Target, a DUF1652 domain-containing protein from Pseudomonadaceae: MMSVLEQRHIVECAFLPLACSCSIDGSESVTIQIRDPVTAQVYLNVTGISRAELSTSRQISQLVMQLRQDLRTLNSGTAVQRA

Starting design, a 94-residue minibinder: NNLSGSASAEVEGNFAMFFYEDEDGEERLLMVMELEPEDPRATRRTFRELKRRLRELYADDPREARAARRLIREMEDMFDDIMEEMRRRRRRRQ

Computed backbone of the complex, before any changes:
């Protein structure tokens, strides 16, 4: 299993050049926020992700791909919130 | 600690993913990035920044730093192949 530091690093770097912050609290809940790197405008704020959903490299890559697709959908003016 | 094994790459759609297998047989994700076929210069800038951050992650231990540099060289070769394929796909659309 990847360390928390490695997991955060991979996720935060996956959205470059967009700014991404990935926080994991003590309850194993993960929050990912993706922002414009200049204006700090929040494009996506995804809460309630269990740490178990990010336990493997394949799960992390799948999440990244889904969120990148969600960002593309936002170009149509629809906000996306993950439960 | 995770000094054996080679880097490998997978492309799915416009995503490139780079892995290596550690001593315990676990697949470790080194990097995931979105490719932008219409902007190869931006894609190269992103790859350059990702390499820099990977080096920083492992910089504190000389053995890990050396292993990271080796893996990054392997990823550079794979990235060049990926960029060439991206250019071929773009040409076919023209």
């Amino acid at each position: 299993m990847m360390s928390v530091l490695e997991q955060r690093h991979i996720v935060e770097c996956a959205f470059l050049p967009l700014a991404c912050s990935c926080s994991i609290d003590g309850s194993e809940s993960v929050t990912i926020q993706i922002r414009d790197p200049v204006t700090a405008q929040v494009y996506l704020n995804v809460t309630g992700i269990s740490r178990a959903e990010l336990s493997t490299s394949r799960q992390i890559s799948q999440l990244v791909m889904q969120l990148r697709q969600d960002l593309r959908t936002l170009n149509s003016g629809t906000a996306v919130q993950r439960a | 600690n995770n000094l054996s094994g080679s880097a490998s790459a997978e492309v799915e759609g416009n995503f490139a993913m780079f892995f290596y297998e550690d001593e315990d047989g676990e697949e470790r994700l080194l990097m995931v990035m979105e490719l932008e076929p219409e902007d190869p210069r931006a894609t190269r800038r992103t790859f350059r920044e990702l390499k820099r951050r990977l080096r920083e992650l492992y910089a504190d231990d000389p053995r890990e730093a050396r292993a990271a540099r080796r893996l990054i060289r392997e990823m550079e070769d794979m990235f060049d192949d990926i960029m060439e394929e991206m250019r071929r796909r773009r040409r076919r659309r023209q």

The site is mostly helical. One stretch of the target contributes L5, E6, H9, I10, E12, C13 and A14, flanked by loop residues M1, M2, L16 and P17. Another contributes S57, R58, I60, S61, V64, M65, R68 and R72. The binder faces them with three strands and its first helix.

All structures and binding effects here are computed, not measured. Each variant is made from, and compared with, the parent sequence, meaning the best design up to that point.

## Variant 1

Q: What does L57->F, in the binder's first helix, do?

A: Predicted affinity rises sharply. Leucine rests against target L5 and H9; phenylalanine keeps both and also reaches target E6. The broader ring probably covers this helical surface more fully, and the gain comes despite the loss of a backbone hydrogen bond from binder E27 to target S57. This variant becomes the parent sequence.

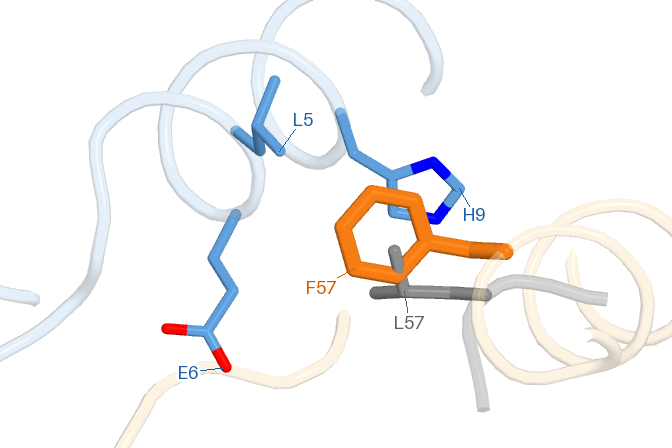
L57->F beside target L5, E6 and H9, with the old side chain gray, the new one orange and target residues blue. The close-ups each come from a single predicted structure, whose polar contacts are dashed; some don't hold up in repeat predictions, and the text doesn't count them.

## Variant 2

Q: How does L54->F/F57->Y, in the same helix, fare?

A: Predicted binding is reduced. Binder position 54 only grazes target H9 with either side chain. Tyrosine at 57 keeps the ring's contacts and adds a hydrogen bond to the backbone of target E6, while binder R28 loses its hold on target M1. A new hydrogen bond need not bring a net gain, though either swap could be responsible. Neither is kept.

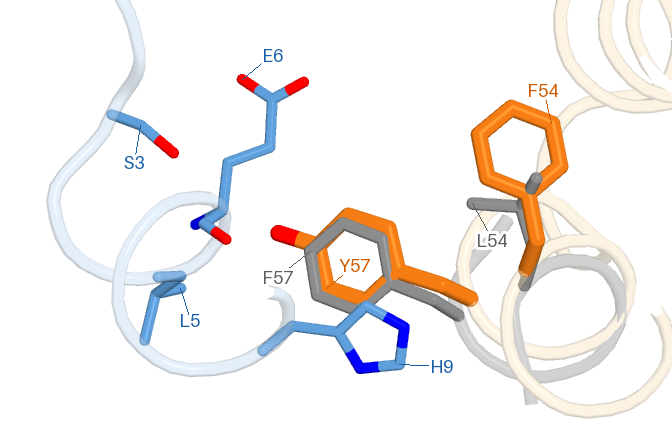
L54->F/F57->Y with target S3, L5, E6 and H9.

## Variant 3

Q: What follows from L30->D/F57->L, in the third strand and first helix?

A: Predicted affinity falls steeply, and the pair is dropped. The binder can no longer be placed reliably, so its new contacts are unknown. Restoring leucine at 57 undoes the earlier gain. Binder L30 only brushes target I10, but aspartate is charged and poorly suited to strands, so it may add to the damage by unsettling the sheet.

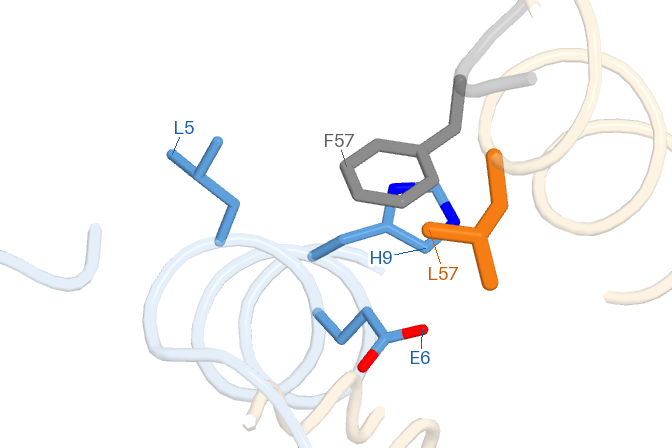
F57->L, laid onto the parent sequence's pose, near target L5, E6 and H9.

## Variant 4

Q: F15->Y/T46->Y puts tyrosines in the second strand and first helix. What happens?

A: Predicted binding is greatly reduced. Binder Y15 lies against target M65 and R68, as phenylalanine does. Binder Y46 keeps threonine's contact with target L16 and adds hydrogen bonds to target R68 and the backbone of C13 and A14. However, binder E49 and L50 both come off L16, suggesting that the bulky ring displaces its own helix. The swaps are not tested separately, and both are discarded.

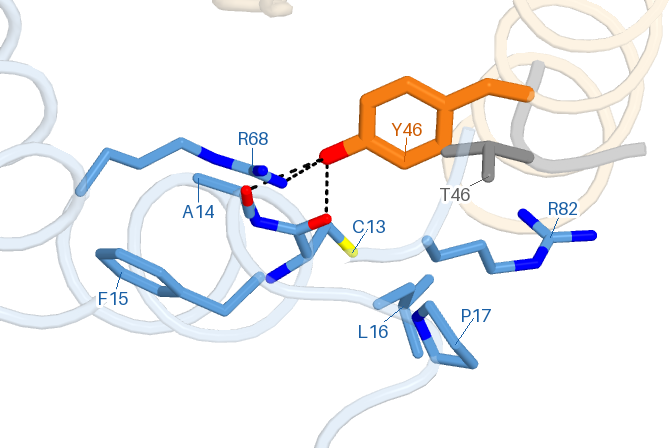
T46->Y among target residues including C13, A14, L16, P17 and R68.

## Variant 5

Q: What is the effect of the charge reversal E26->R in the third strand?

A: Predicted binding is essentially unchanged. Neither side chain makes lasting contact with the target, which probably explains why the charge matters so little. The parent sequence keeps E26.

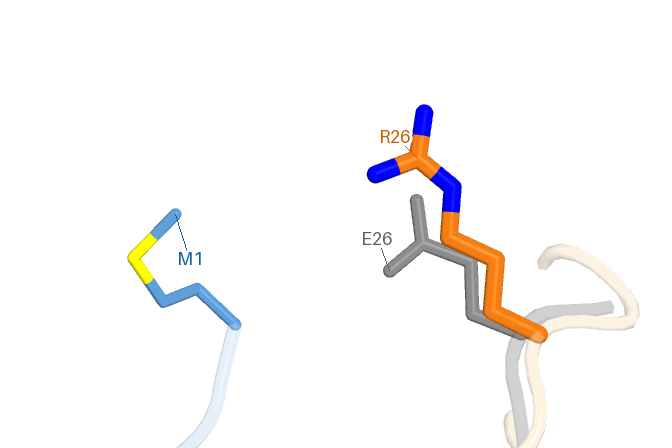
E26->R with target M1.

## Variant 6

Q: How does the design respond to Y58->S in the first helix?

A: Predicted affinity falls a long way. Tyrosine hydrogen-bonds to target E6, whereas serine appears too short to bring its hydroxyl within reach. Binder R28 also loses its contacts with target M1. Y58 stays.

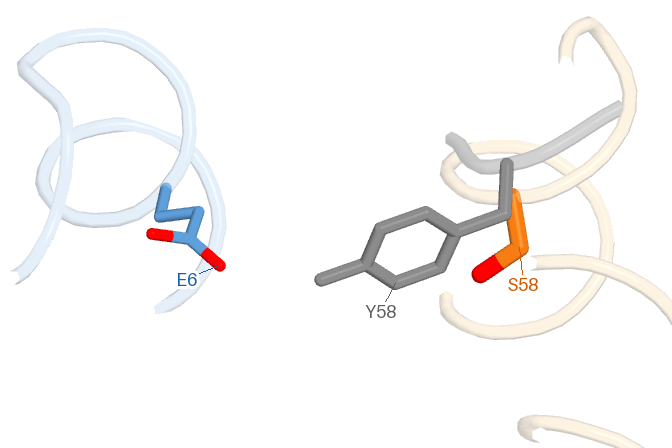
Y58->S with target E6.

## Variant 7

Q: What comes of E12->M/R53->Y, in the binder's first strand and first helix?

A: The pair is predicted to diminish binding severely. In the parent sequence, binder E12 leans on target M65, and binder R53 lies across target C13 and L16. The variant yields no trustworthy bound arrangement, so contacts cannot show which swap does the harm. Neither goes forward.

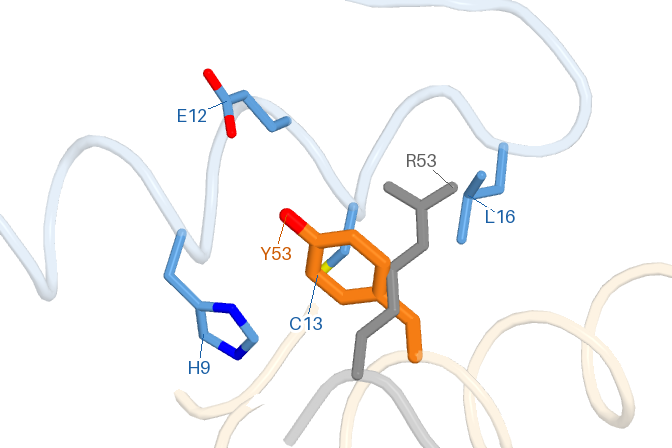
R53->Y with target H9, E12, C13 and L16.

## Variant 8

Q: Where does M17->Q/T46->M, in the second strand and first helix, lead?

A: Predicted affinity falls. At binder position 17, nonpolar contact with target S61 and M65 gives way to a hydrogen bond with S61. Binder M46 still meets target L16, but binder E49 and L50 leave it, as they do alongside Y46. Lost packing at either location may outweigh the hydrogen bonds gained here and along the third strand. The parent sequence stands.

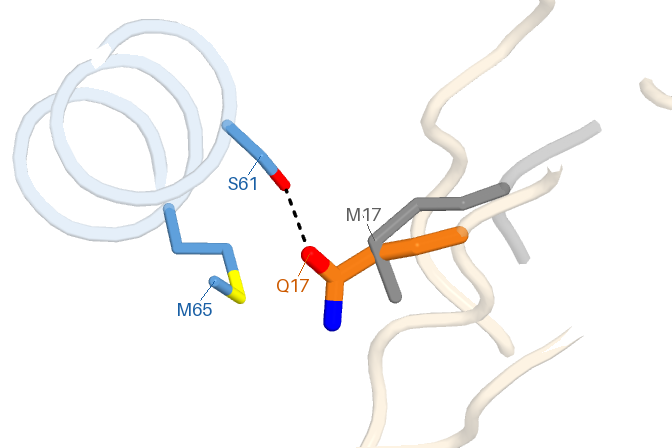
M17->Q with target S61 and M65.

## Variant 9

Q: What does A42->L/T46->V do in the first helix?

A: Predicted binding is improved. Binder A42 has no persistent contact, while leucine just reaches target P17. Valine at 46 stays against target L16, keeping threonine's branched shape with a methyl in place of the hydroxyl. Both plausibly suit this nonpolar loop, although the credit cannot be divided. The parent sequence takes both swaps.

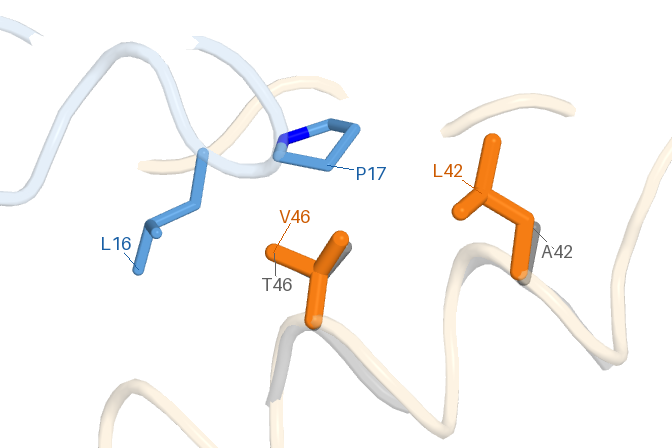
A42->L/T46->V with target L16 and P17.

## Variant 10

Q: How does E27->M/R53->F, in the third strand and first helix, compare?

A: Predicted binding is much reduced. Binder position 27 gives up a faint contact with target S57. At binder position 53, phenylalanine keeps target C13 but trades L16 for H9. Binder Y58 also loses its hydrogen bond to target E6, and binder E12 and E49 part from target M65 and L16, respectively. A rigid ring may fit less well than flexible arginine, consistent with variant 7, but neither variant isolates that swap. The pair is set aside.

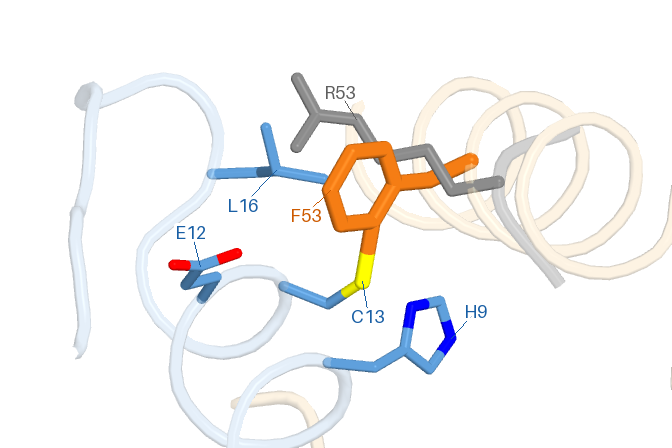
R53->F with target H9, E12, C13 and L16.

## Variant 11

Q: L29->V/E49->S shortens side chains in the third strand and first helix. With what result?

A: Predicted affinity drops sharply. Binder V29 keeps leucine's contacts with target I10 and S57, including the backbone hydrogen bond, but no longer reaches I60. Binder S49 scarcely meets target L16, which glutamate's longer chain covers. Either loss of packing could explain the result, and both original residues remain.

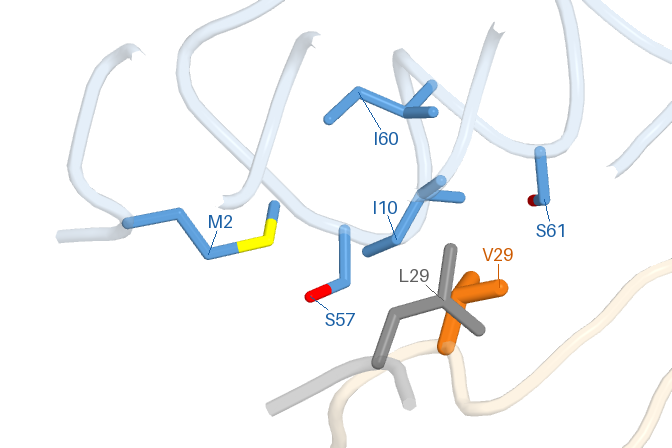
L29->V with target M2, I10, S57, I60 and S61.

## Variant 12

Q: What happens with R28->V/V32->I, both in the third strand?

A: The pair is predicted to boost binding. Binder V28 stays against target M2 but gives up arginine's salt bridge to E6 and hydrogen bond to the M1 backbone. Binder I32 keeps target V64 and extends to S61. A salt bridge from binder E10 to target R58 also disappears. Extra packing and valine's preference for strands may more than repay these polar losses, though the individual contributions are unknown. Both swaps join the parent sequence.

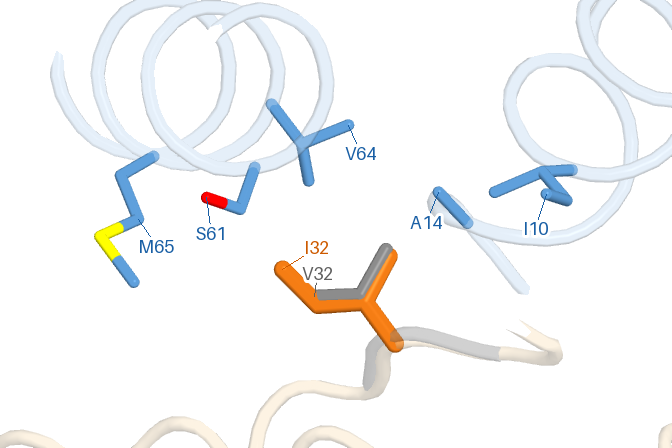
V32->I with target I10, A14, S61, V64 and M65.

## Variant 13

Q: What is the effect of L50->N in the first helix?

A: Predicted affinity stays about level. Leucine sits against target C13 and L16, whereas asparagine only skims them, and binder E12 loses a salt bridge to target R58. The contacts do not explain why this costs so little. L50 is retained.

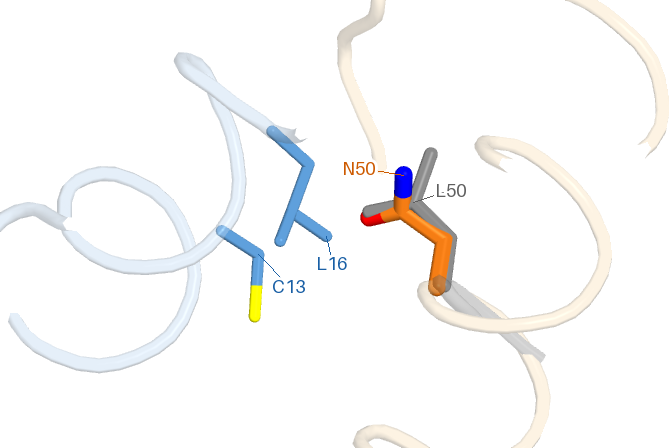
L50->N with target C13 and L16.

## Variant 14

Q: How does E34->I/Y58->N, in the third strand and first helix, turn out?

A: Predicted binding is strongly reduced. Binder I34 still touches target R68 but cannot form glutamate's salt bridges to R68 and R72. Binder N58 lacks tyrosine's hydrogen bond to target E6. Since Y58->S alone is very costly, losing the tyrosine might account for much of this, leaving the value of E34 uncertain. Neither swap is adopted.

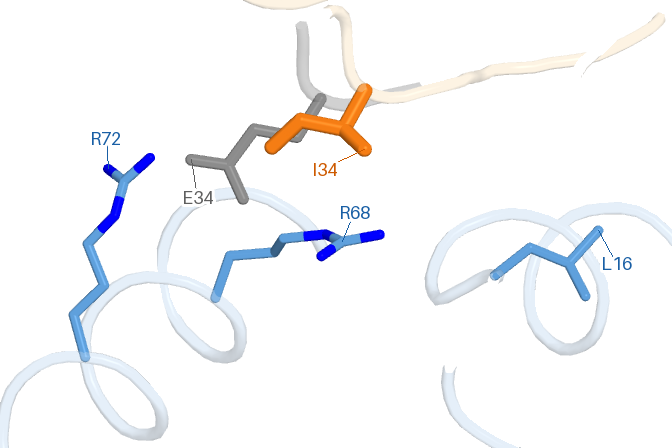
E34->I with target L16, R68 and R72.

## Variant 15

Q: What does F15->I/L54->V do in the second strand and first helix?

A: Predicted binding is roughly unchanged. Isoleucine takes over phenylalanine's contacts with target M65 and R68, and binder position 54 remains at the fringe of target H9. This suggests that binder position 15 can manage without an aromatic ring. The parent sequence stays as it is.

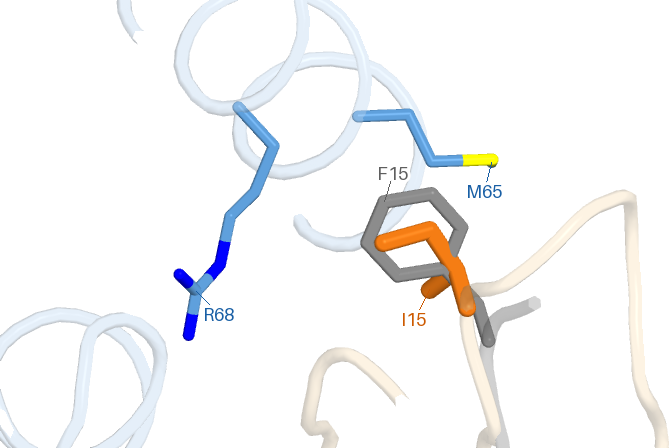
F15->I with target M65 and R68.

## Variant 16

Q: What follows from E27->S in the third strand?

A: Predicted affinity holds about steady. Both side chains make only glancing contact with target S57, so there is apparently little to lose or gain. E27 remains.

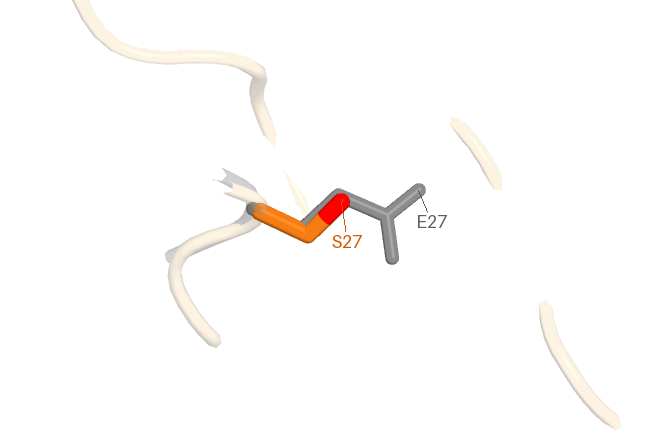
E27->S, with no target residue close enough to be drawn.

## Variant 17

Q: How does V46->L, in the first helix, fare?

A: This swap is predicted to diminish binding. Leucine still meets target L16, but binder E49 loses its contact there, as in the variants carrying Y46 or M46. Target R58 also switches salt-bridge partners, from binder E12 to binder E10 and E27. The recurring loss at L16 suggests that larger side chains at 46 crowd the loop. V46 is kept.

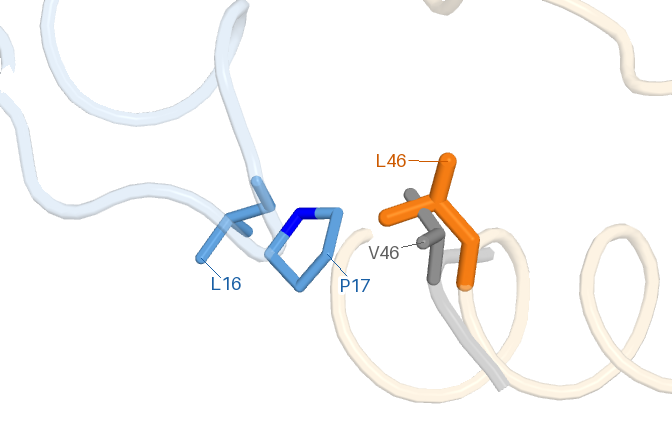
V46->L with target L16 and P17.

## Variant 18

Q: What comes of E64->N in the binder's second helix?

A: Predicted binding is effectively unchanged. Neither residue engages the target in a sustained way. The salt bridge from binder E12 to target R58 disappears without evident cost, as in variants 13 and 15. The swap is not carried forward.

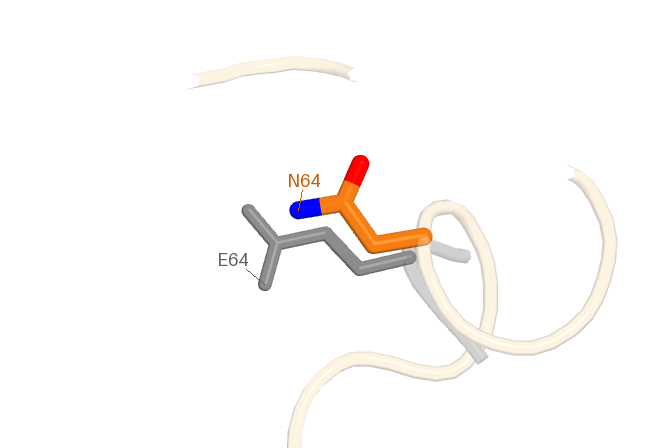
E64->N, with no target residue near enough to appear.

## The resulting design

The best design overall is variant 12, which carries R28->V/V32->I/A42->L/T46->V/L57->F. Its predicted affinity is far above that of the start, and its interface is modelled with confidence.

Final sequence: NNLSGSASAEVEGNFAMFFYEDEDGEEVLLMIMELEPEDPRLTRRVFRELKRRLREFYADDPREARAARRLIREMEDMFDDIMEEMRRRRRRRQ

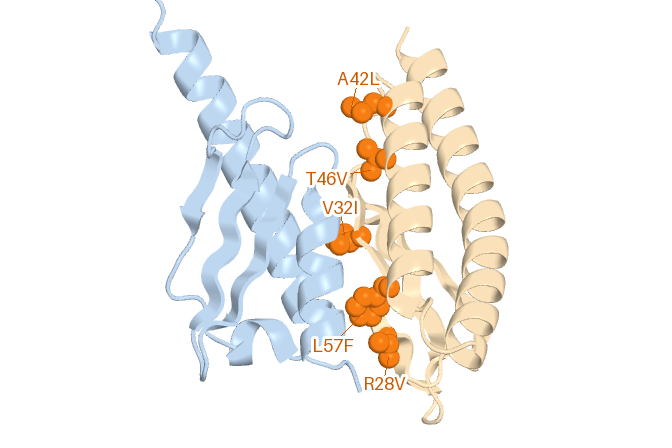
The whole final complex, with the target pale blue, the binder pale orange and side chains that differ from the start as orange spheres.

## What this target wants

The predictions most clearly favor neighboring aromatics on the binder's first helix: F57 against target L5, E6 and H9, and Y58 hydrogen-bonded to E6. At the target's L16 and P17 loop, they favor compact, nonpolar V46 together with L42. The long side chains of binder E49 and R53 also appear useful around L16, although that evidence comes from paired swaps.

On the binder's sheet, the favored arrangement has L29 reaching target I10 and I60, V28 against target M2, and I32 against target S61 and V64. Nonpolar residues at binder positions 15 and 17 cover target M65, and acidic E34 pairs with target R68 and R72, though none of these is tested alone. Binder positions 26, 27, 50 and 64 tolerate the single swaps tried.

The predictions argue against small side chains at binder position 58 and anything larger than valine at 46, and less certainly against rings at 53, aspartate at 30, or shortening 29 and 49. They give no support to adding hydrogen bonds at the expense of existing packing.